Designing a minibinder for a halobacterial DUF5615 protein

A phenylalanine sits on a loop of the DUF5615 domain-containing protein from Halobacteria, offering a binder both an aromatic ring to lean against and backbone atoms to hydrogen bond with. This protein is our target, and the binder is a helical design of 85 residues.

The target sequence: MRILCDQNVPAKYVAAFRDADGVTVATVEDELEHDTADAEIAAHAERNQWVVFTNDEDFFVAGGNHGLLLFDQIEDPQPGDIVQAAQQINEVYANPSEIVESIPGNWV

The starting binder: SIEEELKEAMRKFQGADPEDVIEALIEVLRLMEEYLKEDDLEEVIIILIRRLYKAARVHVERNGYYDPEVLELMARIEALLEAKQ

In silico complex, binder last:
């Protein structure tokens, strides 16, 4: 699973994805310019088959046909639960571009 | 807004306890159908409903939520989405 973390994603989640089996992770900061609009991020994710990981629900309608993993920053979920949820979702969805999930949710 | 209402209903379904999950699923599916019947629905809302519906279908298939009303709603939503292409 190829996960692109939005600019506001806490470092603990990026680090957890880097350590996870079967996960390739990048950040928007590494892939694109720091002032890149959400629509351009979404187009990049579609072209490169990234699943976007973010707390920003604006990505539902940012454009582009890409997968979406949402987390609730107020709930401050455990990084292990985020990774486990992502790994289980990867087993269920045949096409990563169709992923739309709030994690960890009921996946853990 | 329509967008916020759909997102909230979907989040309620995805986070629902086992005793509430079928009712929450029916609620989000009814909301999708209601909006898809509108003649002048914005393209951005149709795109949102397509994304949310595909995810709901994955949950139905994964968990076996084959309630008769759920299946009827899904069939009608699929027909409405096809008509919007």
């Amino acid at each position: 699973m190829r996960i692109l973390c939005d600019q506001n994603v806490p470092a603990k989640y990026v680090a957890a994805f880097r350590d996870a089996d079967g996960v390739t992770v990048a950040t928007v900061e590494d892939e694109l310019e720091h002032d890149t609009a959400d629509a351009e991020i979404a187009a990049h994710a579609e072209r490169n088959q990234w699943v976007v990981f973010t707390n920003d629900e604006d990505f539902f309608v940012a454009g582009g046909n890409h997968g979406l993993l949402l987390f609730d920053q107020i709930e401050d979920p455990q990084p292990g639960d985020i990774v486990q949820a992502a790994q289980q979702i990867n087993e269920v969805y045949a096409n990563p571009s169709e992923i739309v999930e709030s994690i960890p949710g009921n996946w853990v | 807004s329509i967008e916020e209402e759909l997102k909230e209903a979907m989040r309620k379904f995805q986070g629902a306890d086992p005793e509430d999950v079928i009712e929450a699923l029916i609620e989000v599916l009814r909301l999708m159908e209601e909006y898809l019947k509108e003649d002048d629905l914005e393209e951005v809302i149709i795109i949102l409903i397509r994304r949310l519906y595909k995810a709901a279908r994955v949950h139905v298939e994964r968990n076996g939520y084959y309630d008769p009303e759920v299946l009827e709603l899904m069939a009608r939503i699929e027909a409405l989405l096809e008509a919007k292409q």

That phenylalanine is Phe60, and at the start it touches the binder's Lys7 in helix 1 and Leu48, Arg51 and Leu52 in helix 3. Both helices also reach the target strand carrying Val100 and Glu101. All structures and outcomes here are computed predictions, and none comes from an assay. Each mutant is compared with the parent sequence, meaning the best design so far.

Phenylalanine in place of Arg51, in helix 3, is predicted to weaken binding. The arginine hydrogen bonds to the target backbone at Phe59, Phe60 and His66, whereas the mutant cannot be placed reliably on the target. A phenyl ring has no hydrogen bond donors, which probably leaves that loop without its partner.

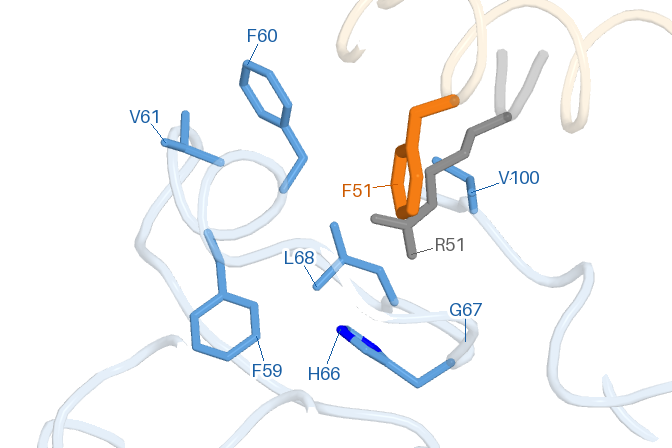
Phenylalanine in place of Arg51 near target Phe59, Phe60 and His66, with the old side chain gray, the new one orange and target residues blue. In every panel, a dashed line is a polar contact in that particular model; only those that persist from model to model count as bonds in the text.

Glutamine in place of Ile47, also in helix 3, ranks far higher. Neither side chain makes lasting contact with the target, but the binder settles into a different position. Its Glu3 now touches target Ala62 and bonds to that residue's backbone, while its Lys7 bonds to the backbone of target Phe60. Binder Arg51 lets go of the Phe59 and Phe60 backbone. The benefit appears indirect, arising from the new fit. This mutant becomes the parent sequence.

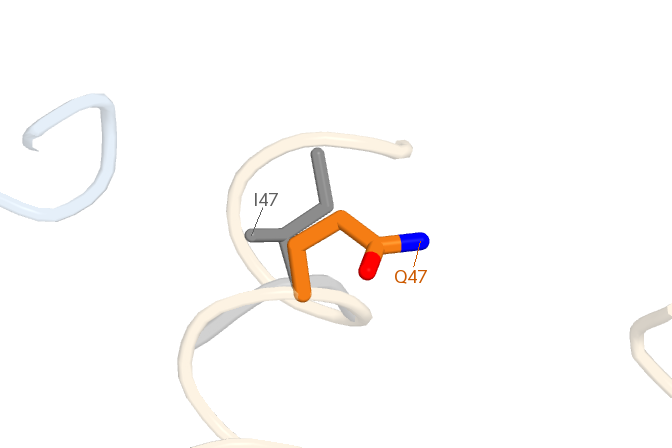
Glutamine in place of Ile47, with the old binder laid onto the new pose.

With phenylalanine in place of Met10, in helix 1, the design is expected to be a much weaker binder. The methionine has no regular partner on the target, and the mutant yields no trustworthy complex, so the contacts leave the drop unexplained.

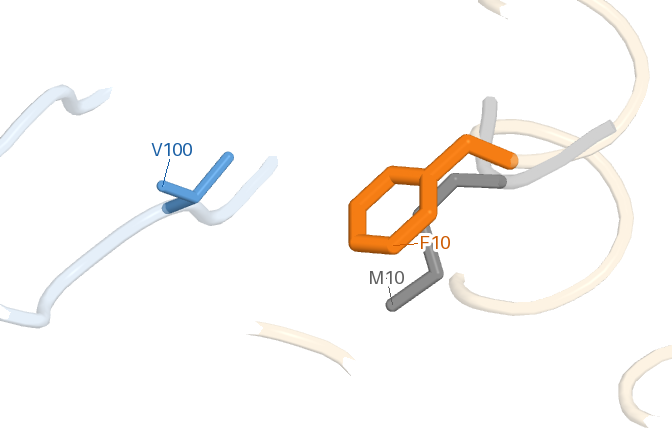
Phenylalanine in place of Met10, near target Val100.

Phenylalanines in place of both Lys7 and Met10 rank far lower. Binder Phe7 rests against target Glu57 and Phe60 but cannot make lysine's hydrogen bond, and Phe10 only grazes target Val100. The binder's Glu3 and Val44 leave target Ala62, despite new contacts elsewhere. Since Phe10 alone does similar harm, Phe7 need not be responsible.

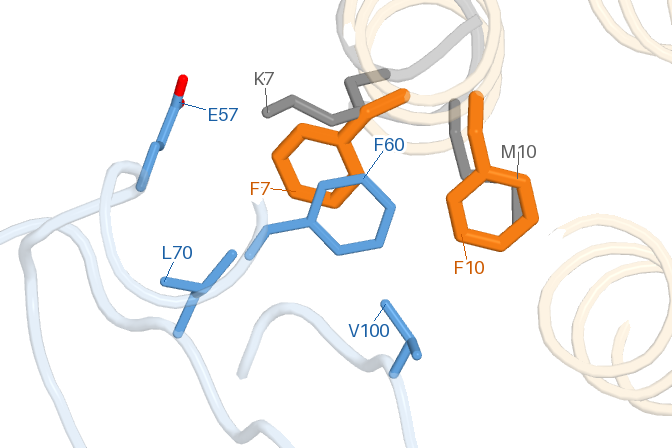
Phenylalanines in place of Lys7 and Met10, with target Glu57, Phe60, Leu70 and Val100.

Isoleucine in place of Leu48, in helix 3, is predicted to diminish binding sharply. Leucine nestles against target Phe60 and Ala62, while isoleucine merely brushes Val61, and the binder's Glu3 and Lys7 lose their bonds to that loop. The side chains are equal in size, so isoleucine's branch nearer the backbone may be what spoils the fit.

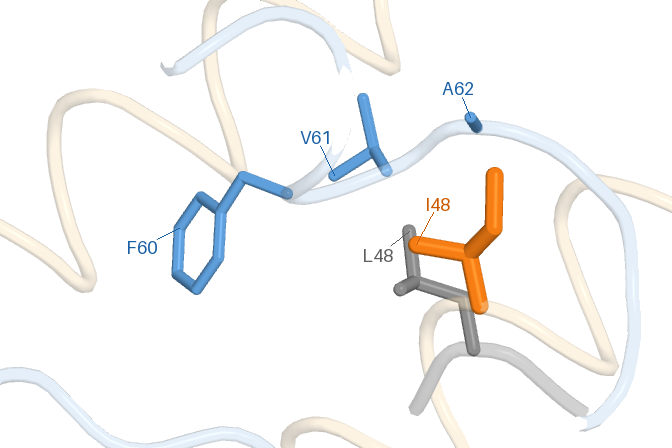
Isoleucine in place of Leu48, beside target Phe60, Val61 and Ala62.

Glutamine in place of Val21, in helix 2, ranks much lower. Valine has no consistent target contact, and glutamine only just reaches target Asn106. The backbone of binder Ala16 gains a bond to Asn106, while binder Arg51 loses one to the backbone of target Ser97. This small exchange does not clearly account for so large a fall.

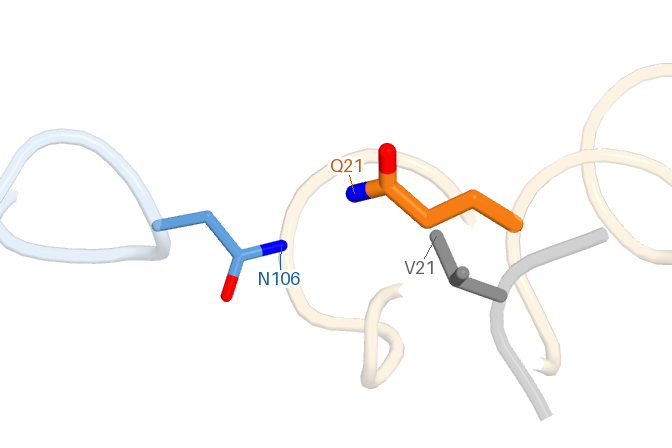
Glutamine in place of Val21, near target Asn106.

Phenylalanine in place of Tyr65, in a binder loop, is predicted to weaken binding greatly. Removing the hydroxyl ends a faint contact with target Asn106, and the binder's Glu3 and Lys7 lose their bonds to the target's Phe60 loop. The hydroxyl may help seat the binder, though the link is indirect.

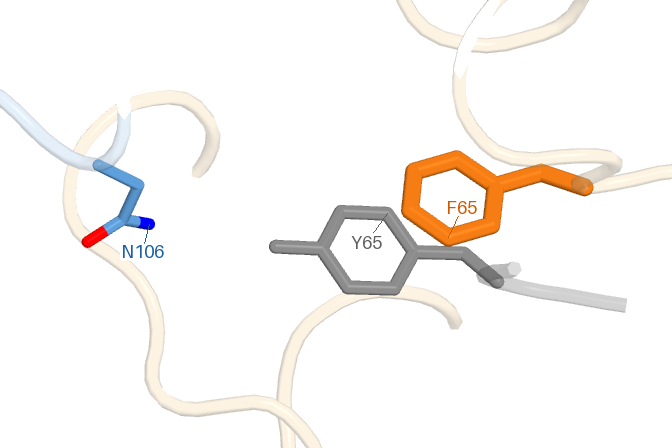
Phenylalanine in place of Tyr65, near target Asn106.

Alanine in place of Lys7 leaves the ranking about the same. It still touches target Phe60, without the hydrogen bond. The binder's Glu3 and Val44 come away from target Ala62, but its Met10 and Arg11 close on Phe60 and its Glu4 meets target Val61, which plausibly compensates. The parent sequence keeps lysine.

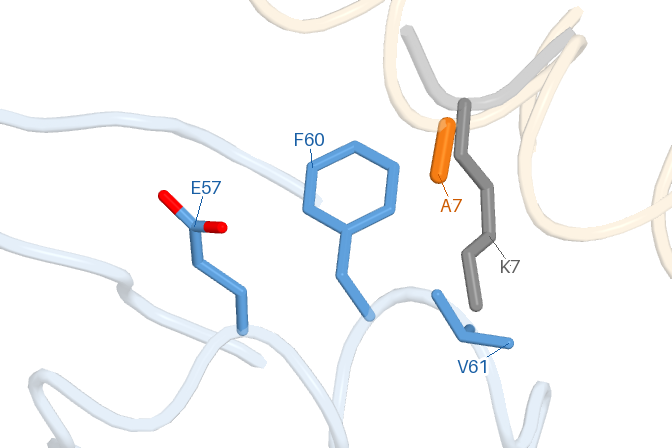
Alanine in place of Lys7, with target Glu57, Phe60 and Val61.

A mutant with phenylalanine in place of His59, in helix 3, is expected to be a far weaker binder. Histidine lies against target Glu101 and Trp107 and hydrogen bonds to the glutamate. With phenylalanine, no dependable binding arrangement emerges. A likely reason is that the carboxylate needs a polar partner, which an all-carbon ring cannot be.

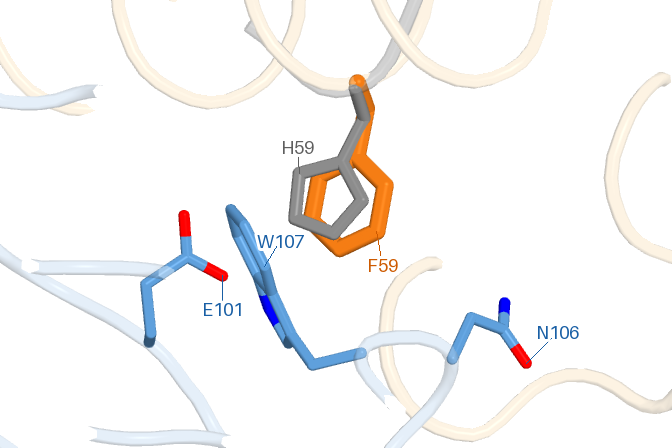
Phenylalanine in place of His59, laid onto the earlier pose beside target Glu101, Asn106 and Trp107.

Asparagine in place of Val44, together with serine in place of Ala55, is predicted to boost binding. Both lie in helix 3. Asn44 touches target Ala62 as valine does. Where Ala55 only skims the target, Ser55 offers a hydroxyl that bonds to target Glu101, and binder Lys54 now meets target Tyr93. The new bond is an appealing explanation, but neither mutation is tested alone. Both join Gln47 in the parent sequence.

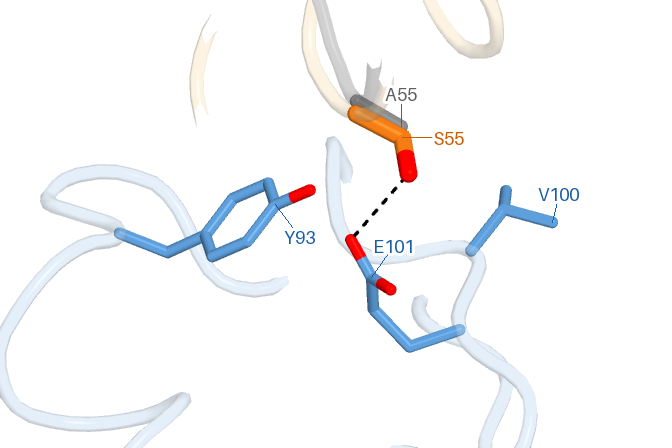
Serine in place of Ala55, with target Tyr93, Val100 and Glu101.

On this new background, phenylalanine in place of Met10 ranks far lower. Neither residue holds a contact with the target. Binder Ser55 gains a bond to the backbone of target Val100, while binder Arg51 loses its bond to Ser97 and Lys54 leaves Tyr93. The ring may be nudging the binder's seating indirectly.

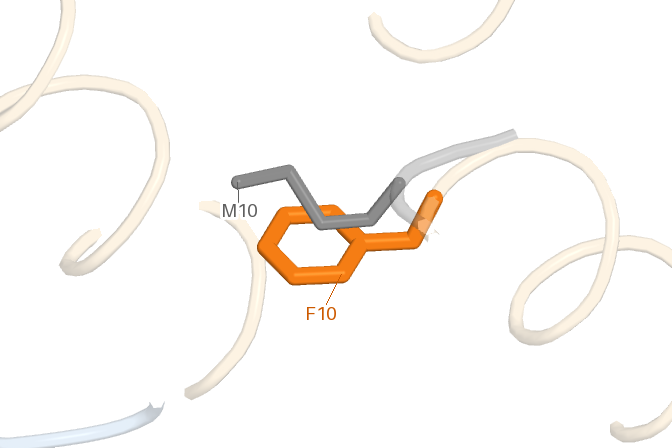
Phenylalanine in place of Met10, with no target residue close enough to draw.

Proline in place of Arg62, late in helix 3, is predicted to diminish binding severely. Arginine bonds to target Gln88 and to the backbone of Trp107, which it also lies against. The mutant has no convincing placement on the target. Proline cannot donate those bonds and tends to disrupt helices, and either effect could matter.

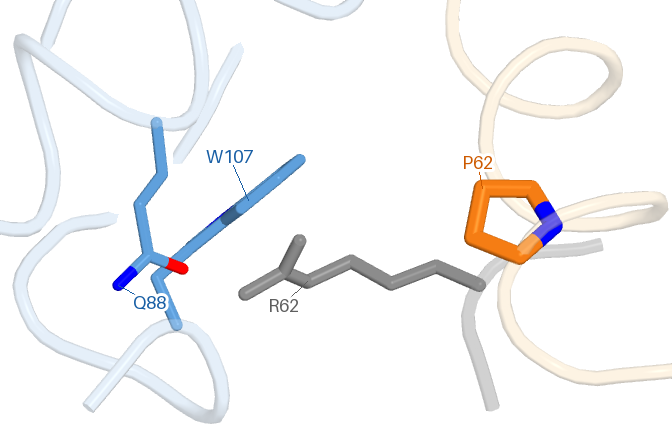
Proline in place of Arg62, near target Gln88 and Trp107.

Phenylalanine in place of Lys7, on its own, leaves predicted binding essentially unchanged. The ring keeps contact with target Phe60 but gives up the hydrogen bond. The binder's Glu3 and Asn44 lose target Ala62, perhaps offset by its Arg11 reaching target Leu70 and its Leu52 reaching Val100. The mutation is not carried forward.

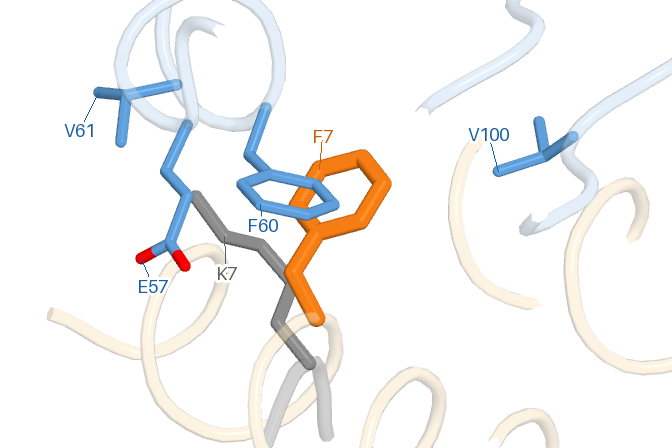
Phenylalanine in place of Lys7, with target Glu57, Phe60, Val61 and Val100.

Phenylalanine in place of Asn63, at the end of helix 3, is predicted to strengthen binding. Asparagine hardly reaches target Asn106, whereas the ring lies against both Asn106 and Trp107, and the backbone of binder Ala16 gains a bond to Asn106. Binder Arg62 loses its hold on Trp107, and Tyr65 a bond to Asn106, but aromatic packing against the tryptophan seems worth that price. Phe63 enters the parent sequence.

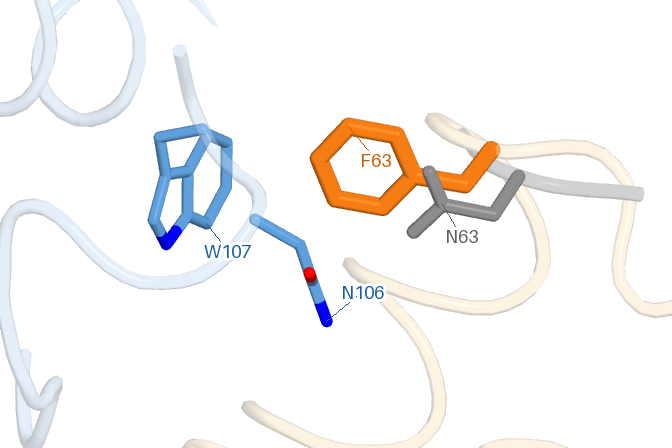
Phenylalanine in place of Asn63, beside target Asn106 and Trp107.

Phenylalanine in place of Met10 combined with aspartate in place of Gln14, both in helix 1, ranks lower. Phe10 now touches target Phe60. Gln14 hydrogen bonds along the target strand to Val100, Glu101 and Ser102. The shorter aspartate keeps only Ser102 as a partner and brings a negative charge close to Glu101, where repulsion is likely.

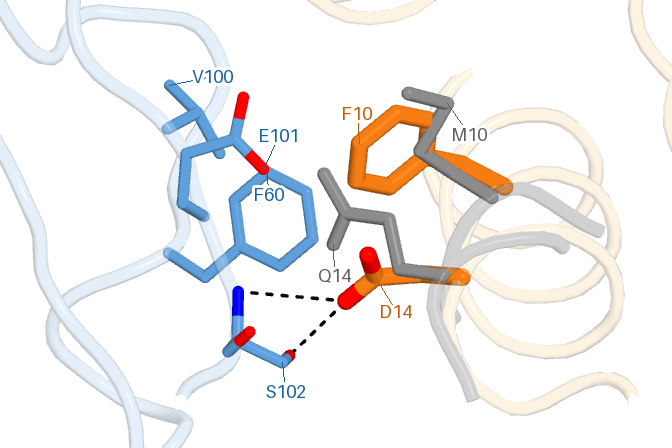
Aspartate in place of Gln14 and phenylalanine in place of Met10, with target Phe60, Val100, Glu101 and Ser102.

Phenylalanine in place of Met10, alone on the same parent sequence, ranks about level. Unlike methionine, the ring contacts target Phe60 and Val100, while binder Ala16 loses its bond to target Asn106. This points to Asp14 as the liability in the preceding pair. Phe10's effect evidently depends on its background, and it may be tolerated here because it finds a surface to rest on. Methionine stays.

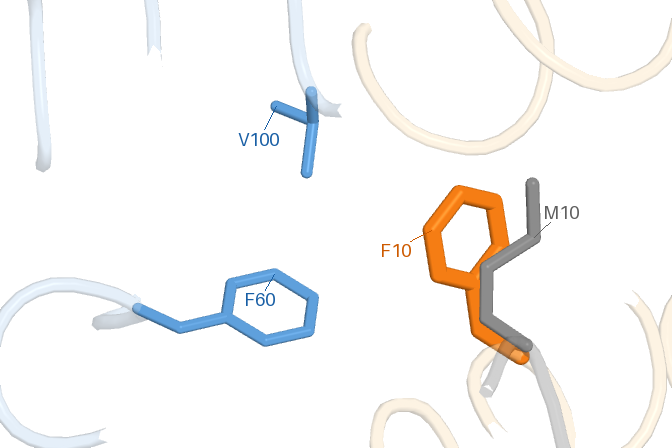
Phenylalanine in place of Met10, with target Phe60 and Val100.

Isoleucine in place of Lys7 makes no appreciable difference to predicted binding. Contact with target Phe60 again survives without the hydrogen bond. Binder Glu3 moves from target Ala62 to Val61, Asn44 also leaves Ala62, and Ser55 gains a bond to the backbone of target Val100. These shifts appear to balance, and lysine is retained.

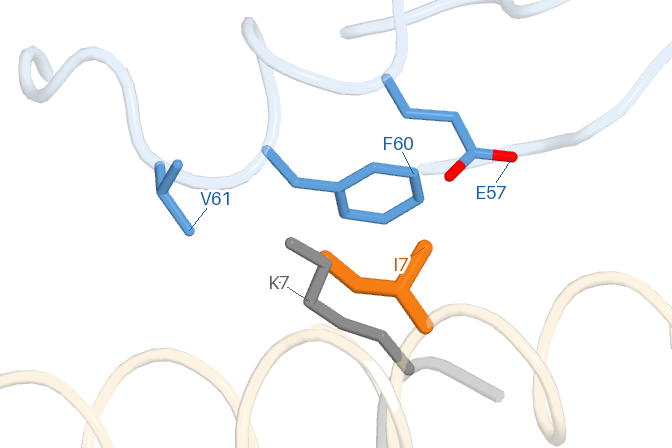
Isoleucine in place of Lys7, with target Glu57, Phe60 and Val61.

The best design overall carries asparagine in place of Val44, glutamine in place of Ile47, serine in place of Ala55 and phenylalanine in place of Asn63. It ranks far higher than the start, and its interface is predicted with confidence.

Its sequence: SIEEELKEAMRKFQGADPEDVIEALIEVLRLMEEYLKEDDLEENIIQLIRRLYKSARVHVERFGYYDPEVLELMARIEALLEAKQ

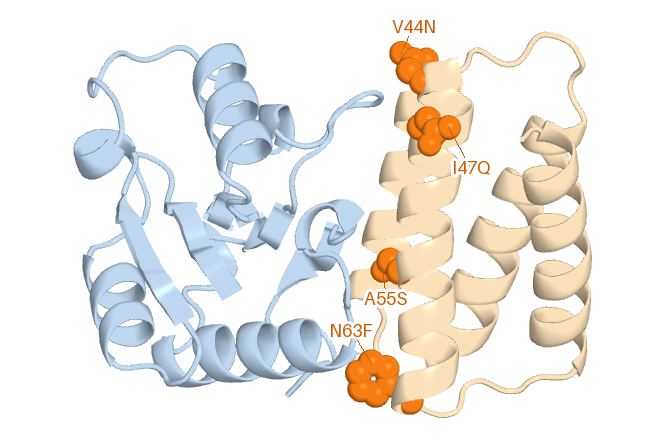
The whole final complex, with the target pale blue, the binder pale orange and the side chains that differ from the start as orange spheres.

Against this target, the predictions favor hydrogen bond donors facing the exposed backbone and Glu101. On the binder, that means arginine at 51, which in the best design reaches the backbone of target Gly64, His66, Ser97 and Ile99, with glutamine at 14 and histidine at 59 around Glu101. Serine at 55 joins them and is favored as a pair with asparagine at 44. Arginine at 62 supplies a bond to target Gln88.

Around these polar contacts, the predictions favor well-shaped packing: leucine at binder position 48 against the target's Phe60 loop, and phenylalanine at 63 against its Trp107. They also prefer glutamine at 47, valine at 21 and tyrosine at 65, for reasons the direct contacts do not settle. Position 7 accepts lysine, alanine, isoleucine or phenylalanine, all of which touch target Phe60. The changes to avoid are a nonpolar ring at 51 or 59, a negative charge at 14, isoleucine at 48 and proline at 62, while phenylalanine at 10 is neutral at best.